The starting design is an 86-residue minibinder directed at a HEAT repeat domain-containing protein from Streptomyces. All structures and binding outcomes described here are computed predictions, and none comes from an assay.

Target sequence: MLSWEKWDALVAAETEIARLRVDVNQLPMRAEVIERAVKCTAPWERSTALTFLQDFPEEVPRLLELLVDLCLSSRWAPSAREALWSARYDIDAQVLGDVVLRYLADGDVEDYRLLADTLTYIEAWPALGELIAQAGRSDDAEVREIGEELARSYRGLLP

Starting binder sequence: MLSRSEERRERRRKREDRQDEELVRSIVAAIKDKGNDAAVAVFRSFVRIFGKAMLSTPSLQSKLYRALRAEGYPESAIQRMLALLR

The two are predicted to dock like this:
């Protein structure tokens, strides 16, 4: 049965990864470990943390500001959005709106696009409505135009 | 206001360039001395781990292309890897 040895090793390794993820989730200092890894600029550390949060999302609400900040990076936004999606029912809609509006207070058109994409992805319609309202008050014509486009596109979903 | 946003974006670009260098080194280390098919398969695993958005920047792709050429991979194998990012 030597022909099955590599397959059996692969199955065992995947099982061990699953066990280690559960062990990390049971750590007394889980929140600190995950927060440090999300803040880490080393791509392996951050990617591992964001993937972890997609399956074990308990700490996502306390990491909300860090995850929203990562959504302002086009390369990190997809993974950060998945983590936010996984905890969407545990994230307070007003808190999310407040965080988003703080980042957009002096945001440019790209910041509005990235956060609007995040809010639509996670179906955070009240926060998207706040983003649209703030876009309408911007001195930047491109930002105002994005707000108008979003209002048209999501008209039936906004509160 | 807009200048603060532009400064934040520039700092982010600099961090991302350093991340690109680290990723390219990791990818090359994982595939060096492997045959073309094995190298493509290992690269596919990197795409699954990090996602297309992480690996699709022009800066990373340029660095990756040059590093794979330096390792002796033929154009066809390199293009098979880059095609996974499109």
């Amino acid at each position: 049965m030597l022909s099955w040895e590599k397959w059996d090793a692969l199955v065992a390794a995947e099982t061990e990864i699953a066990r280690l993820r559960v062990d990390v989730n049971q750590l007394p200092m889980r929140a600190e470990v995950i927060e440090r890894a999300v803040k880490c600029t080393a791509p392996w550390e951050r990617s591992t943390a964001l993937t972890f949060l997609q399956d074990f999302p308990e700490e996502v609400p306390r990491l909300l500001e860090l995850l929203v900040d990562l959504c302002l990076s086009s390369r990190w936004a997809p993974s950060a959005r998945e983590a936010l999606w996984s905890a969407r029912y545990d994230i307070d809609a007003q808190v999310l709106g407040d965080v988003v509006l703080r980042y957009l207070a002096d945001g440019d058109v790209e910041d509005y696009r990235l956060l609007a994409d995040t809010l639509t992805y996670i179906e955070a319609w009240p926060a998207l409505g706040e983003l649209i309202a703030q876009a309408g008050r911007s001195d930047d014509a491109e930002v105002r135009e994005i707000g108008e486009e979003l209002a048209r596109s999501y008209r039936g979903l906004l509160p | 206001m807009l200048s603060r946003s532009e400064e934040r974006r520039e700092r982010r670009r600099k961090r991302e360039d350093r991340q690109d260098e680290e990723l390219v080194r990791s990818i090359v280390a994982a595939i060096k001395d492997k045959g073309n098919d094995a190298a493509v398969a290992v690269f596919r695993s990197f795409v699954r781990i990090f996602g297309k958005a992480m690996l699709s920047t022009p800066s990373l792709q340029s660095k990756l292309y040059r590093a794979l050429r330096a390792e002796g991979y033929p154009e066809s194998a390199i293009q098979r890897m880059l095609a996974l990012l499109r």

The binder lays its first helix along the target. Early in this helix, Arg9 forms salt bridges with the target's Asp108 and Asp111, and Arg12 with its Asp69. Further along, the binder's Glu16 and Asp20 meet the target's Arg75. A largely nonpolar patch completes the interface: the binder's Leu23, Phe46, Ile49 and Phe50 gather around the target's Pro43 and Trp44, while its Ala53 and Met54 rest against the target's Pro78 and Trp76, respectively.

## Round 1: R12Q and S26H

Together, R12Q and S26H are predicted to weaken binding. Originally, Arg12 pairs with the target's Asp69 and lies against its Leu72 and Ser73, while Ser26 hydrogen-bonds to its Trp44. The variant cannot be placed reliably on the target, so its contacts are unknown. Either the lost charge or the bulkier histidine could be responsible, and the starting design remains the running best.

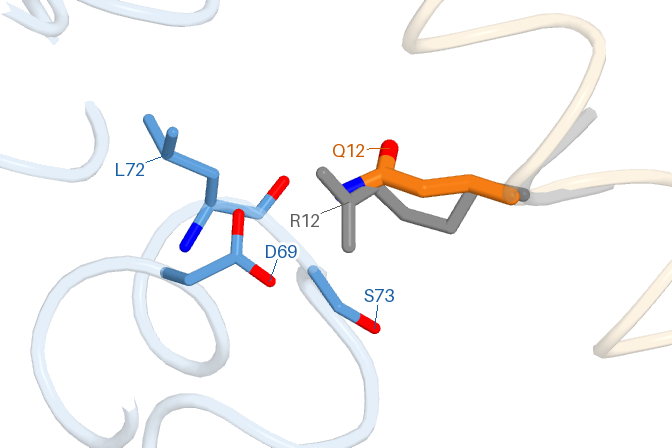
R12Q beside the target's Asp69, Leu72 and Ser73, with the old side chain in gray, the new one in orange and target residues in blue. The close-ups each come from a single predicted structure, whose polar contacts are dashed; the description keeps to bonds found in a majority of the models.

## Round 2: R15E

R15E appears to improve predicted binding greatly. In the first helix, Arg15 only grazes the target's Thr41, whereas Glu15 rests against it and forms a salt bridge with the target's Arg46. The reversal probably turns an unfavorable positive charge near Arg46 into an attraction. The binder's Arg4 and Arg8 also gain hydrogen bonds to the target, although Glu16 loses one. This variant becomes the running best.

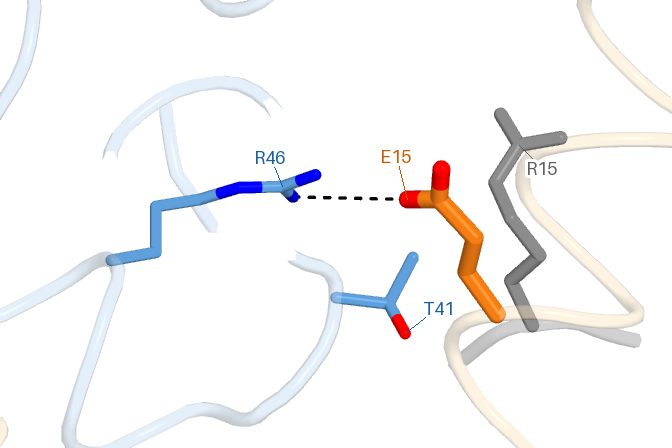
R15E with the target's Thr41 and Arg46.

## Round 3: A53Y and M54W

If A53Y and M54W are made in the third helix, predicted binding is poorer. Ala53 fits against the target's Pro78, but Tyr53 gives up that contact and merely brushes the target's Ser74. Trp54 keeps the packing of Met54 against the target's Arg75 and Trp76 and reaches its Pro43, but loses a backbone hydrogen bond to Arg75. The rings may be too large here, though their effects cannot be separated. Neither is kept.

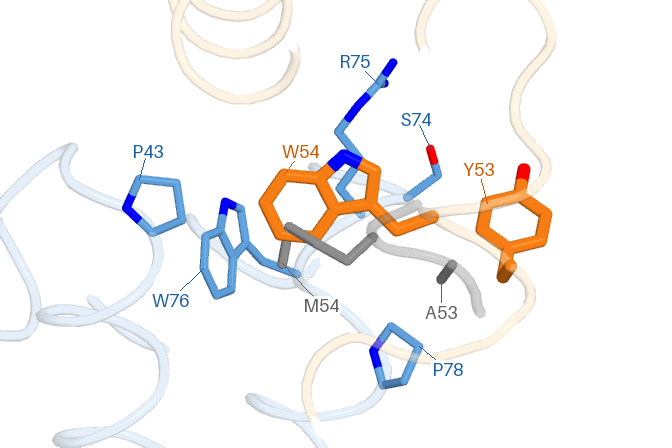
A53Y and M54W among the target's Pro43, Ser74, Arg75, Trp76 and Pro78.

## Round 4: E16D and Q19E

E16D with Q19E yields a binder expected to grip the target less firmly than the running best. Asp16 adds a salt bridge to the packing that Glu16 makes with the target's Arg75. Glu19 pairs with the target's Arg46 and Arg75, but lacks the hydrogen bond that Gln19 donates to the target's Thr41 backbone. Hydrogen bonds from the binder's Ser5, Arg8 and Met54 also disappear. New salt bridges evidently do not guarantee a gain, and the pair is dropped.

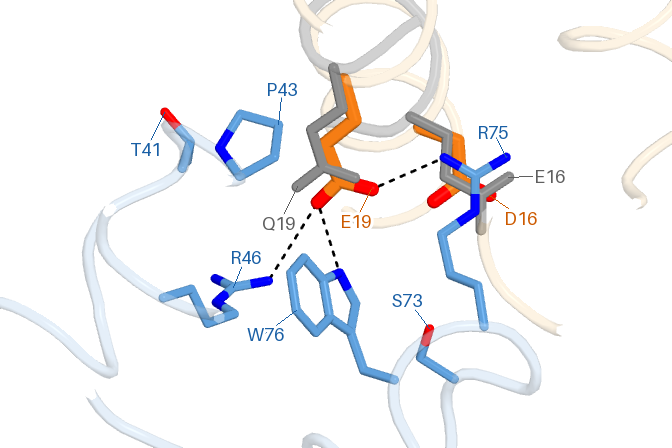
E16D and Q19E near the target's Thr41, Pro43, Arg46, Arg75 and Trp76.

## Round 5: R8L

The R8L variant is modelled to bind about as well as the running best. Leu8 still lies against the target's Tyr103, but cannot reproduce the hydrogen bond from Arg8 to that residue's backbone or its salt bridge with the target's Asp106. The binder's Ser3 and Ser5 gain hydrogen bonds to Asp106, which may compensate. Arg8 stays.

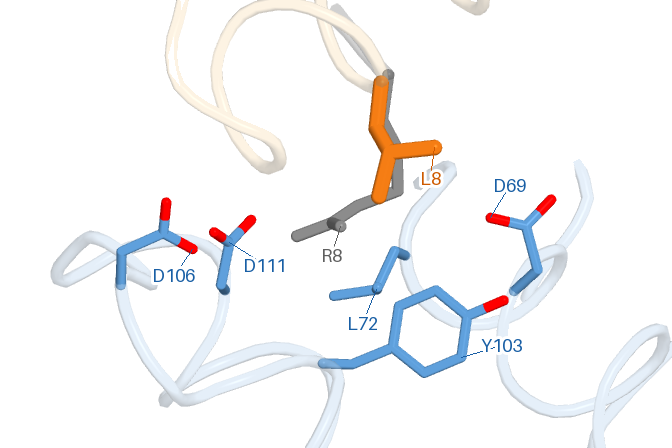
R8L with the target's Leu72, Tyr103, Asp106 and Asp111.

## Round 6: D20W

Swapping in D20W is predicted to leave a much weaker binder. Asp20 forms a salt bridge with the target's Arg75, which the neutral, bulky Trp20 scarcely reaches. The binder's Asp17 takes up a salt bridge with Arg75, but its Arg4 and Arg8 lose contacts further along the helix. A small acid seems far better suited to this position, and Asp20 is retained.

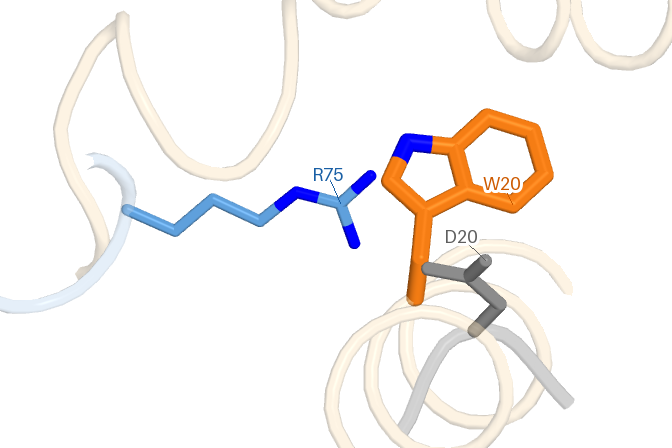
D20W beside the target's Arg75.

## Round 7: S5N

S5N leaves predicted binding essentially unchanged. At the start of the first helix, Ser5 hydrogen-bonds to the target's Asp106 and Asp111. Asn5 still packs against Asp106 and bonds to its backbone, but lets go of Asp111. Either small polar residue appears adequate, and the mutation is not adopted.

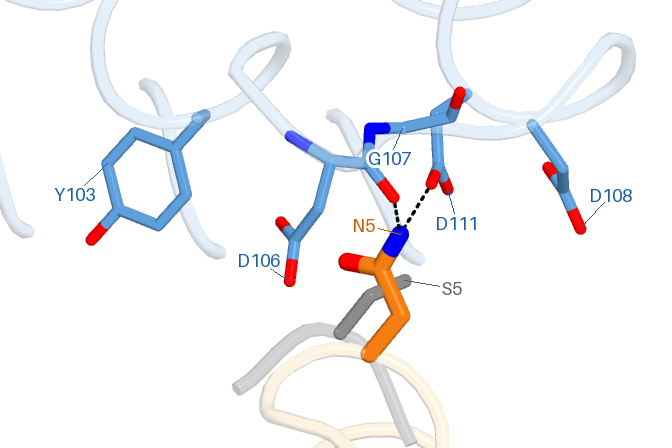
S5N near the target's Asp106, Gly107, Asp108 and Asp111.

## Round 8: R9K

R9K appears to improve modelled binding. Arg9 pairs with the target's Asp108 and Asp111, and Lys9 preserves these salt bridges while adding one with the target's Glu110. The compact charged tip of lysine may fit this acidic cluster more easily. The binder's Ser3 also settles against the target's Asp106, and R9K joins the running best.

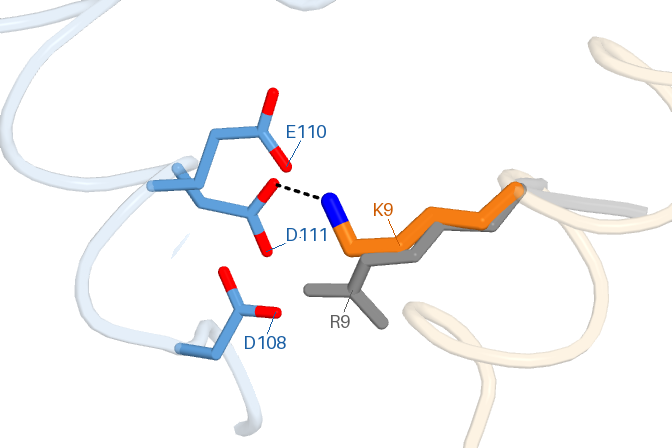
R9K facing the target's Asp108, Glu110 and Asp111.

## Round 9: R4Y

If R4Y is made, computed binding is likely to be comparable. Arg4 and Tyr4 both hydrogen-bond to the target's Asp106 through the backbone, which probably explains why the side chain matters little. The running best keeps Arg4.

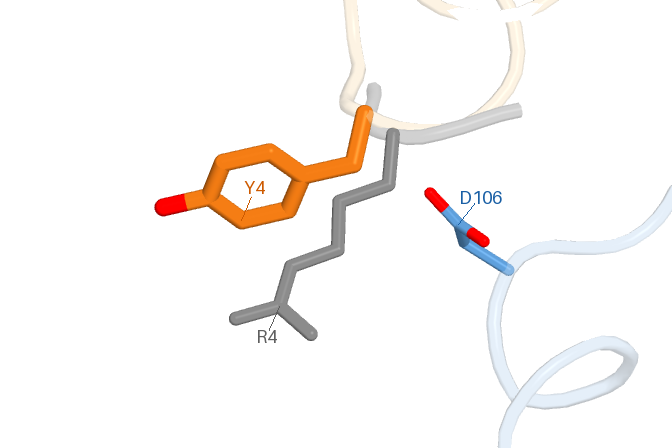
R4Y beside the target's Asp106.

## Round 10: P74S

P74S yields a binder predicted to grip just as firmly as the running best. This position lies in a binder loop, where neither proline nor serine makes lasting contact with the target. The mutation is not carried forward.

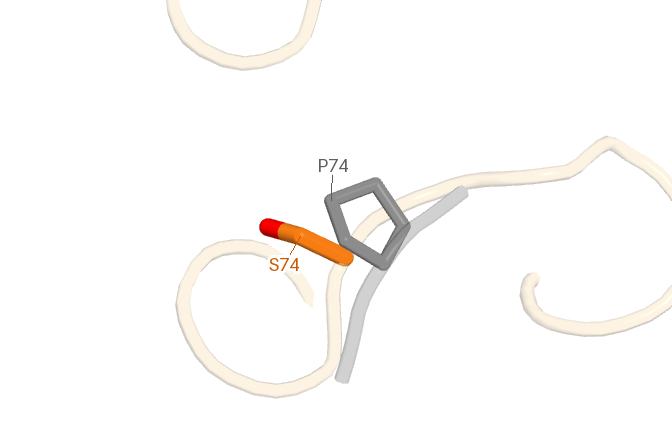
P74S in the binder, with no target residue near enough to be drawn.

## Round 11: R11Q

The R11Q variant is expected to bind about as well as the running best. Although position 11 is on the first helix, neither arginine nor glutamine engages the target steadily, so its charge seems dispensable. Arg11 remains.

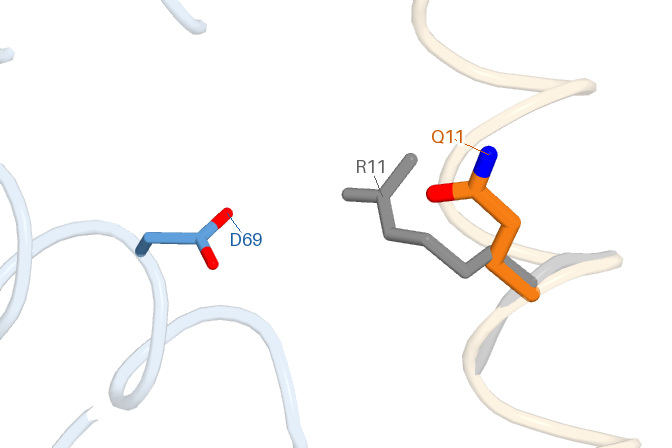
R11Q with the target's Asp69.

## Round 12: K9A

Swapping in K9A is predicted to leave a weaker binder. Ala9 is short and uncharged, and the salt bridges of Lys9 with the target's Asp108, Glu110 and Asp111 all vanish. The binder's Arg8 gains a salt bridge with the target's Asp106, apparently without making up the loss. This supports a need for positive charge at position 9, and Lys9 stays.

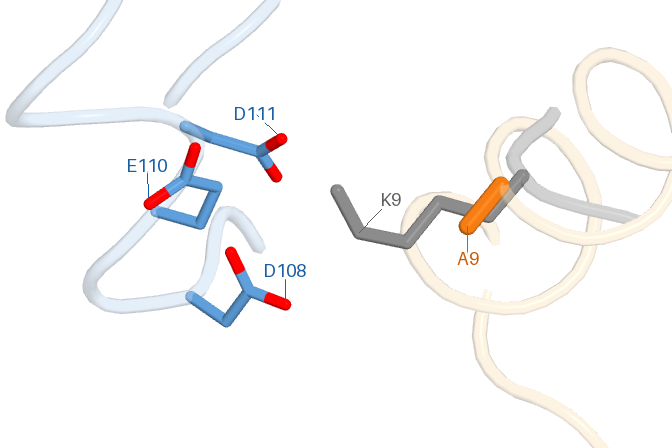
K9A opposite the target's Asp108, Glu110 and Asp111.

## Round 13: Q19E and T57S

Q19E with T57S leaves predicted binding about the same. Glu19 again trades the hydrogen bond to the target's Thr41 backbone for salt bridges with its Arg46 and Arg75, perhaps an even exchange. In a binder loop, Ser57 only skims Arg75, as Thr57 does. Neither mutation is retained.

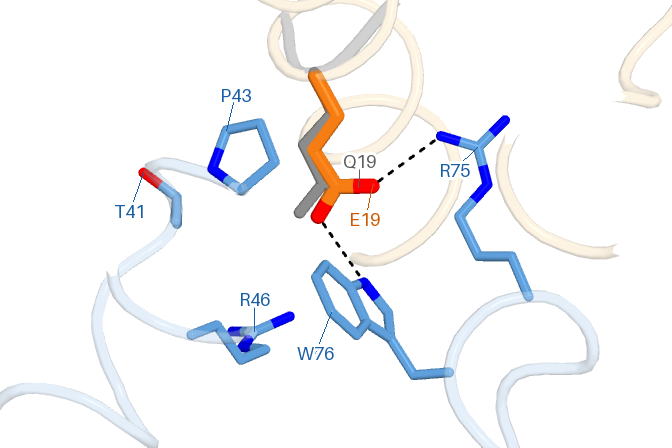
Q19E among the target's Thr41, Pro43, Arg46, Arg75 and Trp76.

## Round 14: E16D and E75A

E16D with E75A appears to improve predicted binding. The shorter Asp16 keeps the backbone hydrogen bond to the target's Arg75 and replaces the packing of Glu16 with a salt bridge. The binder's own position 75, in its fifth helix, has no stable target contact as glutamate or alanine. Asp16 is thus the more obvious explanation, but it is never tested alone, and it accompanies a loss in round 4. There, Glu19 may have crowded too much negative charge around Arg75. Both mutations enter the running best.

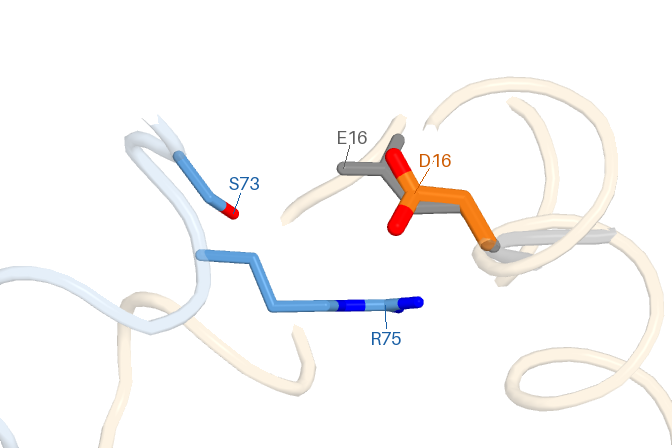
E16D with the target's Ser73 and Arg75.

## Round 15: K9R and K14R

If K9R and K14R are made, predicted binding is poorer. In this background, Lys9 and Arg9 both pair with the target's Asp108 and Asp111, and neither residue at position 14 holds a target contact. The contacts therefore do not explain the decline, although it agrees with the preference for lysine in round 8. Both mutations are discarded.

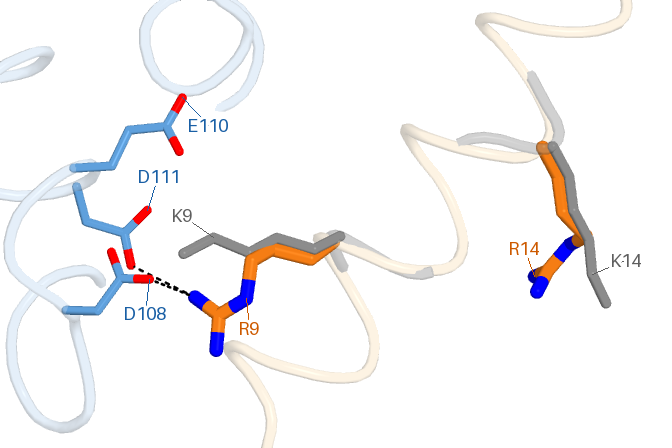
K9R and K14R, shown with the target's Asp108, Glu110 and Asp111.

## The final design

The overall best design comes from round 14. It carries R9K, R15E, E16D and E75A, and is predicted to bind far better than the starting design, with a confidently modelled interface.

Final binder sequence: MLSRSEERKERRRKEDDRQDEELVRSIVAAIKDKGNDAAVAVFRSFVRIFGKAMLSTPSLQSKLYRALRAEGYPASAIQRMLALLR

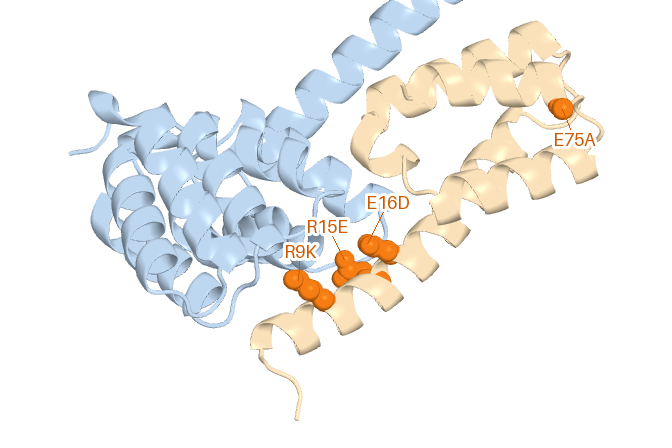
The final complex, with the target in pale blue, the binder in pale orange and side chains that differ from the start as orange spheres.

## What the target wants from a binder

The predictions favor a first helix whose charges complement the target along its length. Binder position 9 needs a positive side chain, preferably lysine, facing the target's Asp108 and Asp111. Arg12, paired with the target's Asp69, is worth keeping, though it is never changed alone. Further along, the favored charge reverses: glutamate at 15 meets the target's Arg46, and aspartate at 20, and probably at 16, suits its Arg75. Gln19 supplies neutral hydrogen bonding beside them, while positions 4, 5, 8, 11 and 74 tolerate the substitutions tried.

The binder's Leu23, Phe46, Ile49 and Phe50 cover the target's Pro43 and Trp44 in both the starting and final designs, but are untested by mutation. The predictions disfavor arginine at 15, alanine at 9, tryptophan at 20, large aromatics together at 53 and 54, and the combinations of Gln12 with His26 and Asp16 with Glu19.